# Antibody side chains at an acyl carrier protein interface

The target was acyl carrier protein: MENIEQRVKKIVAEQLGVNESEIKNESSFVDDLGADSLDTVELVMALEEEFECEIPDEEAEKITTVQQAIDYVNAHLKK

The starting antibody Fv had a heavy chain (HC) and a light chain (LC), each numbered sequentially: VH: QVQLQESGPGLVKPSETLSLTCTVSGFPPSYQIWHWVRQAPGKGLEWLGVIYSIGRTRYNTPFTSRLTISVDTSKNQFSLKLSSVTAADTAVYYCARVFRSALDHWGQGTLVTVSS VL: EIVLTQSPDFQSVTPKEKVTITCRASQSISDPVHWYQQKPDQSPKLLIKHTSTLESGIPSRFSGSGSGTDFTLTINSLEAEDAATYYCQQSYGFSITFGQGTKLEIK

Modelled complex:
Amino acid sequence: MENIEQRVKKIVAEQLGVNESEIKNESSFVDDLGADSLDTVELVMALEEEFECEIPDEEAEKITTVQQAIDYVNAHLKK
Amino acid sequence: QVQLQESGPGLVKPSETLSLTCTVSGFPPSYQIWHWVRQAPGKGLEWLGVIYSIGRTRYNTPFTSRLTISVDTSKNQFSLKLSSVTAADTAVYYCARVFRSALDHWGQGTLVTVSS
Amino acid sequence: EIVLTQSPDFQSVTPKEKVTITCRASQSISDPVHWYQQKPDQSPKLLIKHTSTLESGIPSRFSGSGSGTDFTLTINSLEAEDAATYYCQQSYGFSITFGQGTKLEIK
Repeated sequence: MENIEQRVKKIVAEQLGVNESEIKNESSFVDDLGADSLDTVELVMALEEEFECEIPDEEAEKITTVQQAIDYVNAHLKK
Repeated sequence: QVQLQESGPGLVKPSETLSLTCTVSGFPPSYQIWHWVRQAPGKGLEWLGVIYSIGRTRYNTPFTSRLTISVDTSKNQFSLKLSSVTAADTAVYYCARVFRSALDHWGQGTLVTVSS
Repeated sequence: EIVLTQSPDFQSVTPKEKVTITCRASQSISDPVHWYQQKPDQSPKLLIKHTSTLESGIPSRFSGSGSGTDFTLTINSLEAEDAATYYCQQSYGFSITFGQGTKLEIK
């Protein structure tokens, strides 16, 4: 069973079309991985689906790196 | 490879509901995002709306009162319903996949004619 | 809503010539623009993604550039099969809009 970090990285790789091995926890979606504004909205929605968690717009604005996504998911998992 | 195919009736009467289905094959990742786009004869492309695999939708503003997009993930299908149609809704309707904000796969399109 | 205005609407061109199509946004956008080619009775085909990146299988005579309000598609040494209608597309603000199209015909 993959841990949350691995699952987040898989989603980021799929949504942005990058190799999973090239994703670092400190990677910025926009600056390091090349995401545009639509990509980031869609990435947030993919995370909400995978982890069955809600990410309000104001929290989504703060999630700009892979580590921040991991931290948010860890703090807000159901059960 | 991702493949998209539109299906549905080619003729719809005015004031009735236009209903189309897009069937997806060539298994994509579960977080795929699907769009509907149309093109009236001799005219340009017009974005209608989007659905995410979890069922969230966003519609182009002129269509918010008439458009419903839905998904059936068990059948790898998503659907479009446009109510209260007029002759202005006569168009080729396309389903398309977005990736990195670009529409990189398009169905063949299906012509829907609105006529008495 | 961001309106994309293409120029020209129509152009009759001679093979081997350089063709430039512009796409102007109604306000400055920080996101990239994408370009599509549509031949008669066919679906649109993605040509250039993210302003300047050729989609796989697209000939190198096509190129794209731009930022802010002004974006350009260039066909270097036009070929007969390039007769088509070309559309630009943007998605800033989570709302997709297309330019009105530019039709190229061969003289």

All structures and binding outcomes were predicted from modelled complexes rather than measured.

## The HC loops and the target's acidic residues

The first trial changed I to F at HC position 33, and in simulations the variant bound more favorably than the starting design. Both side chains lay against target E42, while LC F94 gained a contact with target S37. The broader ring may have filled the space beside the glutamate more fully. This variant became the current lead.

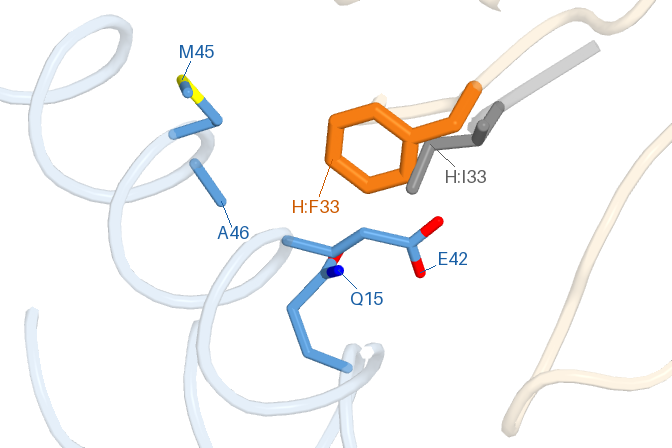
I to F at HC position 33, with the old side chain gray, the new one orange and target Q15, E42, M45 and A46 blue. Dashes in these pictures mark polar contacts in a single prediction; some don't hold up in repeat predictions, and the text doesn't count them.

The next trial combined Y to M at HC position 52 with F to H at HC position 99, giving a binder predicted to be weaker than the current lead. M52 kept the contact with target M45 and reached A46 and E49, while H99, like F99, only grazed target E14, Q15 and G17. The HC Y31 backbone gained a hydrogen bond to target Q15, but HC S53 lost one to target E49. Neither replacement could be blamed alone, and both were dropped.

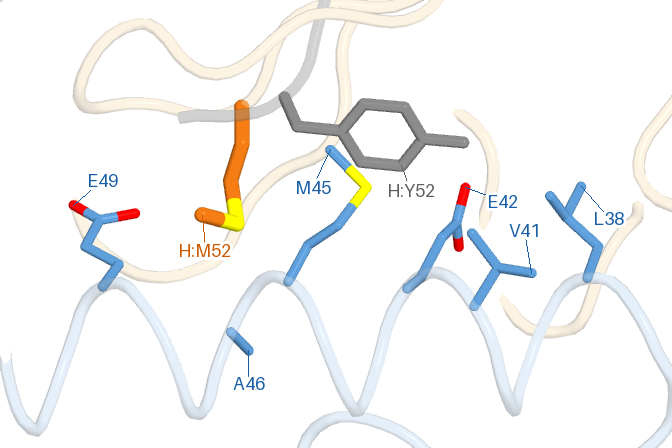
Y to M at HC position 52, near target M45, A46 and E49.

With R to D at HC position 100, predicted binding suffered greatly. The arginine had formed a salt bridge with target D39, rested against L16 and D39, and hydrogen-bonded to the backbones of target L16 and G34. The variant could not be placed reliably. Aspartate probably failed because it is short, cannot donate those bonds and would repel D39, so R100 stayed.

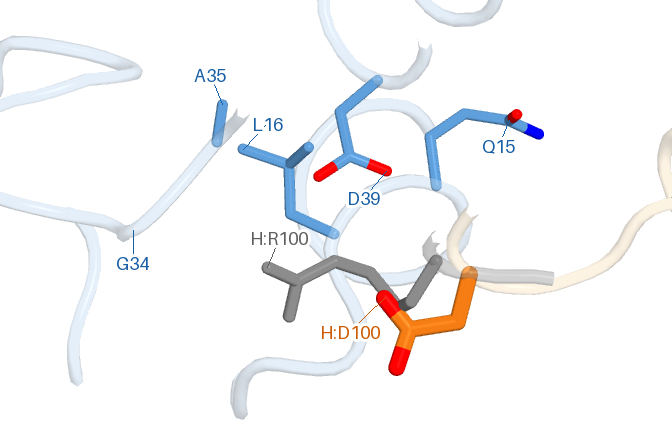
R to D at HC position 100, near target L16, G34 and D39.

## Around target D36, E49 and Q15

Changing P to L at LC position 32 put the design far below the current lead in predicted binding. Proline had sat against target D36, whereas the leucine variant yielded no trustworthy complex. The proline, which was kept, may have held its loop in a suitable shape.

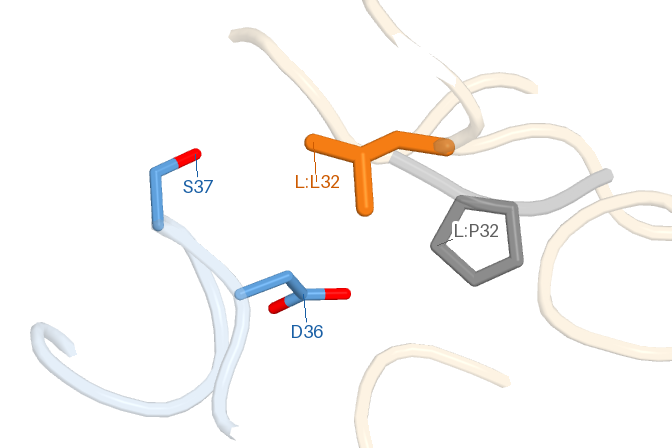
P to L at LC position 32, beside target D36 and S37.

The variant with I to R at HC position 54 showed essentially unchanged computed binding. Arginine retained the contact with target E49 and added a salt bridge to E50. HC H35 gained a hydrogen bond to target E42 and HC Y52 met target A46 and E49, but HC Y31 lost its packing against target A46, E49 and E50. The gains and losses may have cancelled, and I54 remained.

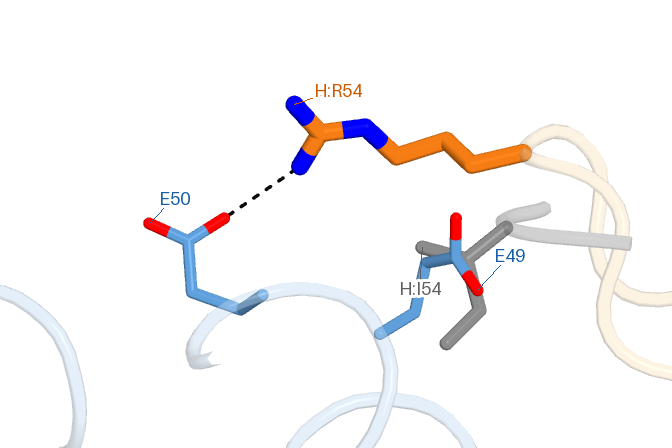
I to R at HC position 54, near target E49 and E50, with the old binder laid onto the new pose.

In the predictions, F to L at HC position 99 appeared to compromise binding severely. Phenylalanine had only brushed target E14, Q15 and G17, and leucine made no lasting contact. Such faint contacts did not explain so large a loss, though the ring may have supported the loop carrying HC R100. F99 was retained.

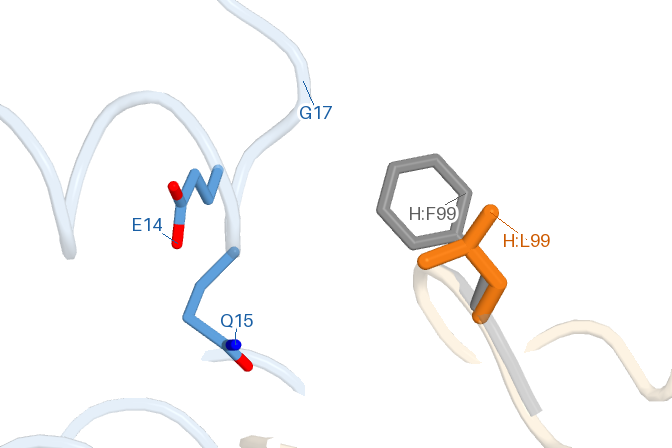
F to L at HC position 99, near target E14, Q15 and G17.

Another trial paired P to N at LC position 32 with S to Y at LC position 91, and the modelled variant bound far less favorably than the current lead. Proline had touched target D36 and serine target L38, but the new arrangement was too uncertain to read. A looser loop, crowding by tyrosine or both could have been responsible. Neither replacement was kept.

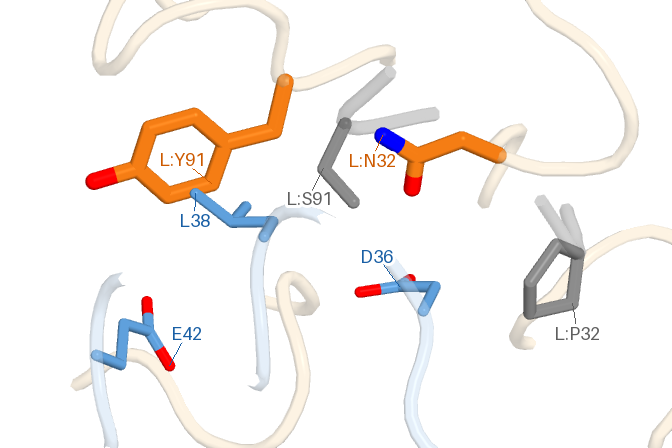
S to Y at LC position 91 and P to N at LC position 32, near target D36, L38 and E42.

## Along the target helix bearing L38 and M45

Carrying Y to N at HC position 52 and R to Y at HC position 58, the design was predicted to be a stronger binder than the current lead. N52 preserved the contact with target M45. Where R58 had only skimmed target V41, Y58 lay against V41, M45 and D57 and hydrogen-bonded to D57. Tyrosine suits such a mixed surface, offering a ring to nonpolar side chains and a hydroxyl to a carboxylate.

Elsewhere, HC F33 reached target A46, and hydrogen bonds formed from HC H35 to target E42 and from the LC G93 backbone to target S37. The credit could not be divided between the replacements, and both entered the current lead.

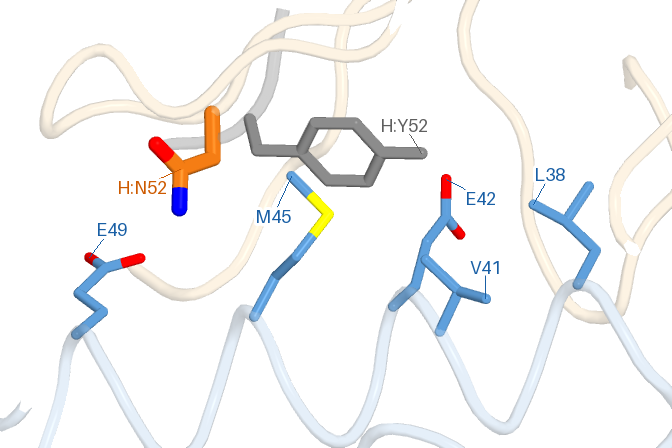
Y to N at HC position 52, near target V41, E42, M45 and E49.

On changing V to G at HC position 98, computed binding fell sharply. Valine had nestled against target L38, and the glycine variant had no dependable placement. Glycine removes a nonpolar side chain and frees the backbone, either of which might have hurt. V98 stayed.

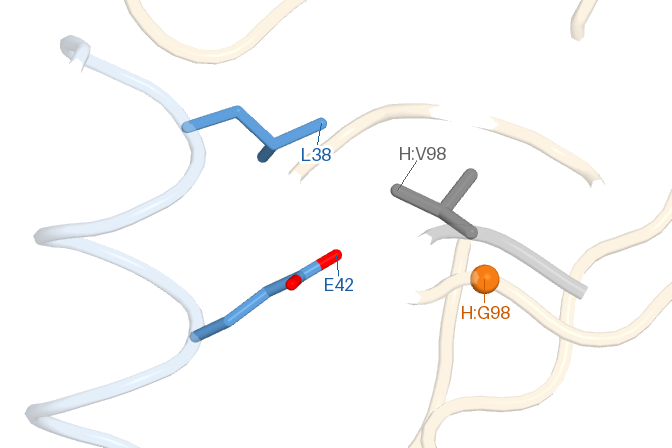
V to G at HC position 98, beside target L38 and E42.

The prediction for I to V at LC position 96 placed it about level with the current lead. Isoleucine had pressed against target L38, which the shorter valine scarcely reached. This contact seemed to tolerate a little trimming, but the replacement was not adopted.

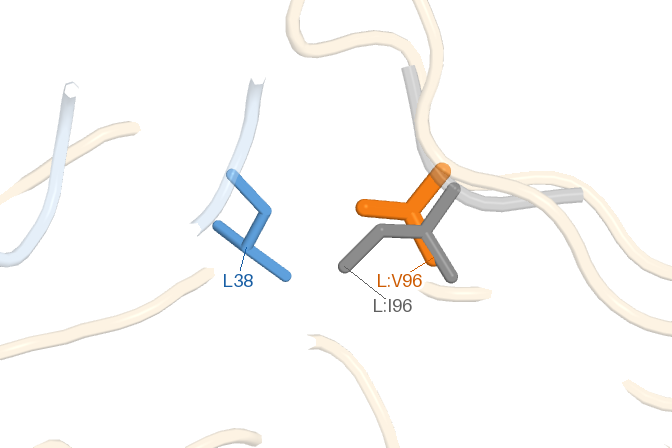
I to V at LC position 96, beside target L38.

The variant with N to L at HC position 52 showed much the same predicted binding as the current lead. Either residue contacted target M45. HC Y31 gained a hydrogen bond to the target E50 backbone, while HC F33 lost target A46, and HC Y58 lost both its contact with target M45 and its bond to D57. Position 52 apparently accepted polar or nonpolar residues of this size, and N52 remained.

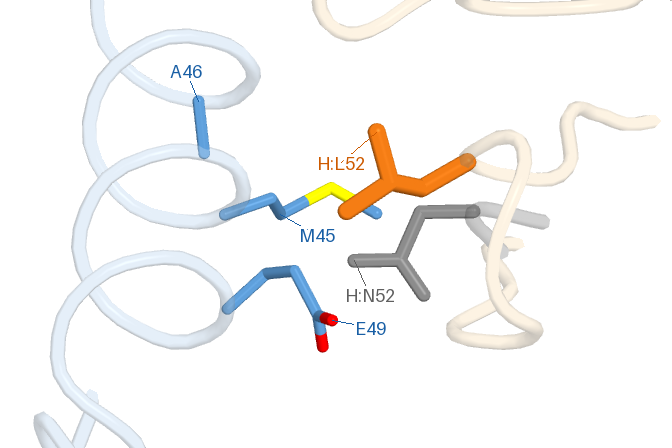
N to L at HC position 52, near target M45, A46 and E49.

As modelled, Y to N at LC position 92 appeared to be neutral. Both residues made only glancing contact with target S37, suggesting that the ring contributed little there. LC F94 gained contacts with target E42 and M45, while HC F33 lost target A46 and HC Y58 lost target V41. The current lead kept Y92.

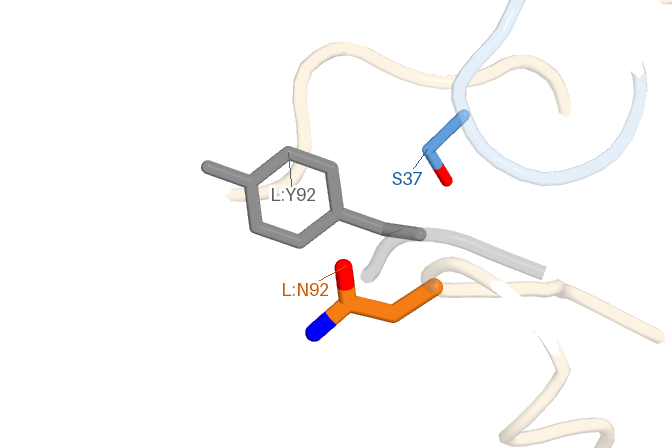
Y to N at LC position 92, beside target S37.

## CDR-H3 and the neighboring LC loops

In simulations, the variant with V to F at HC position 98 bound far less favorably than the current lead. Phenylalanine still met target L38 and also reached E42, so the contacts alone did not explain the loss. Since glycine had also fared badly, the site probably needed something close to the size of valine, which was retained.

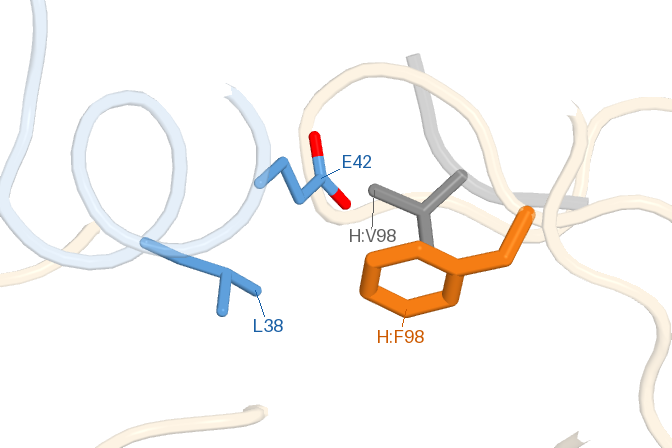
V to F at HC position 98, beside target L38 and E42.

With R to I at HC position 100 and F to V at LC position 94, the binder was expected to be much weaker than the current lead. I100 still touched target L16 but lost the salt bridge to D39 and the bonds to the L16 and G34 backbones. V94 kept the contacts with target L38 and V41. Losing arginine was a plausible cause, consistent with the aspartate trial, although the smaller LC side chain could have contributed. Both replacements were discarded.

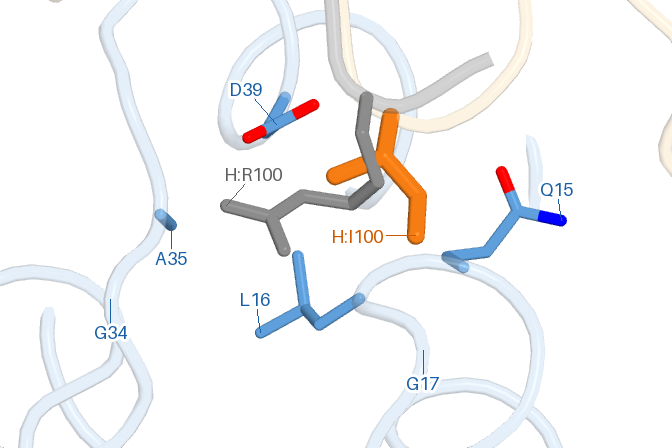
R to I at HC position 100, near target L16, G34 and D39.

For L to F at HC position 103, predicted binding improved. Neither residue stayed in contact with the target, but HC V50 now met target M45 and HC V98 met target E42. The effect was presumably indirect, perhaps through packing within the antibody that adjusted its binding surface. F103 joined the current lead.

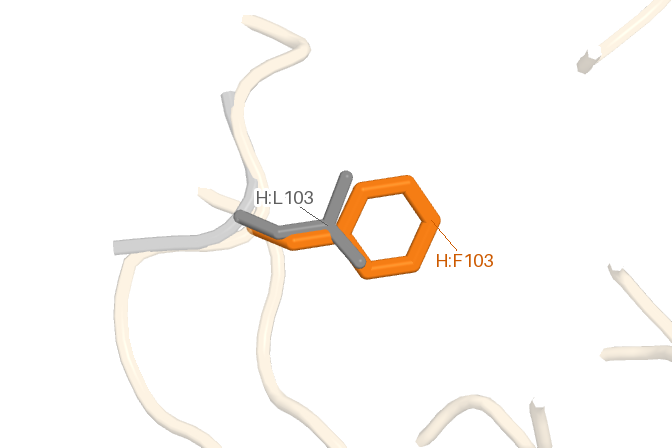
L to F at HC position 103, with no target residue close enough to be drawn.

Changing D to Y at LC position 31 placed the design below the current lead in computed binding. Aspartate had sat near the like charge of target D36, yet hydrogen-bonded to both the backbone and side chain of target S37. Tyrosine touched both residues without making those bonds. LC S91 gained a hydrogen bond to target D36, while LC P32 lost its contact there. The bonds to S37 may have outweighed any repulsion, and D31 stayed.

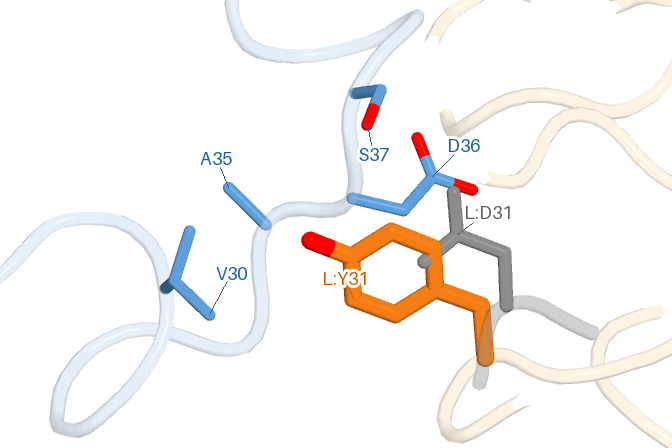
D to Y at LC position 31, near target A35, D36 and S37.

## The whole interface

The best design carried four HC replacements: I to F at position 33, Y to N at position 52, R to Y at position 58 and L to F at position 103. It was predicted to bind far better than the start, with a confidently modelled interface.

Its sequence was: VH: QVQLQESGPGLVKPSETLSLTCTVSGFPPSYQFWHWVRQAPGKGLEWLGVINSIGRTYYNTPFTSRLTISVDTSKNQFSLKLSSVTAADTAVYYCARVFRSAFDHWGQGTLVTVSS VL: EIVLTQSPDFQSVTPKEKVTITCRASQSISDPVHWYQQKPDQSPKLLIKHTSTLESGIPSRFSGSGSGTDFTLTINSLEAEDAATYYCQQSYGFSITFGQGTKLEIK

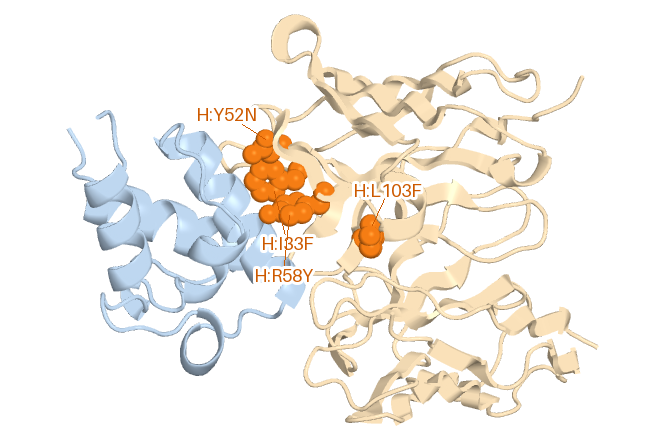
The final complex, with the target pale blue, the binder pale orange and side chains that differ from the start as orange spheres.

Against this acidic target, the predictions favored well-placed charges and hydrogen bonds around a nonpolar patch. HC R100 engaged target D39 and nearby backbone, HC R56 paired with target E48 and D57, and LC D31 bonded to target S37. HC Y31, H35, S53 and S101 supplied hydrogen bonds to target E50, E42, E49 and D36, respectively. The aromatic HC F33, HC Y58 and LC F94 together covered target L38, V41, M45 and A46, with the compact HC V98 and LC I96 beside L38.

The predictions also favored phenylalanine at HC positions 99 and 103 despite little direct contact, and tolerated the alternatives L at HC 52, R at HC 54, N at LC 92 and V at LC 96. They argued against giving up HC R100, LC D31 or LC P32, against making HC 98 much smaller or larger, and against assuming that an added salt bridge or a removed like charge would be enough to help.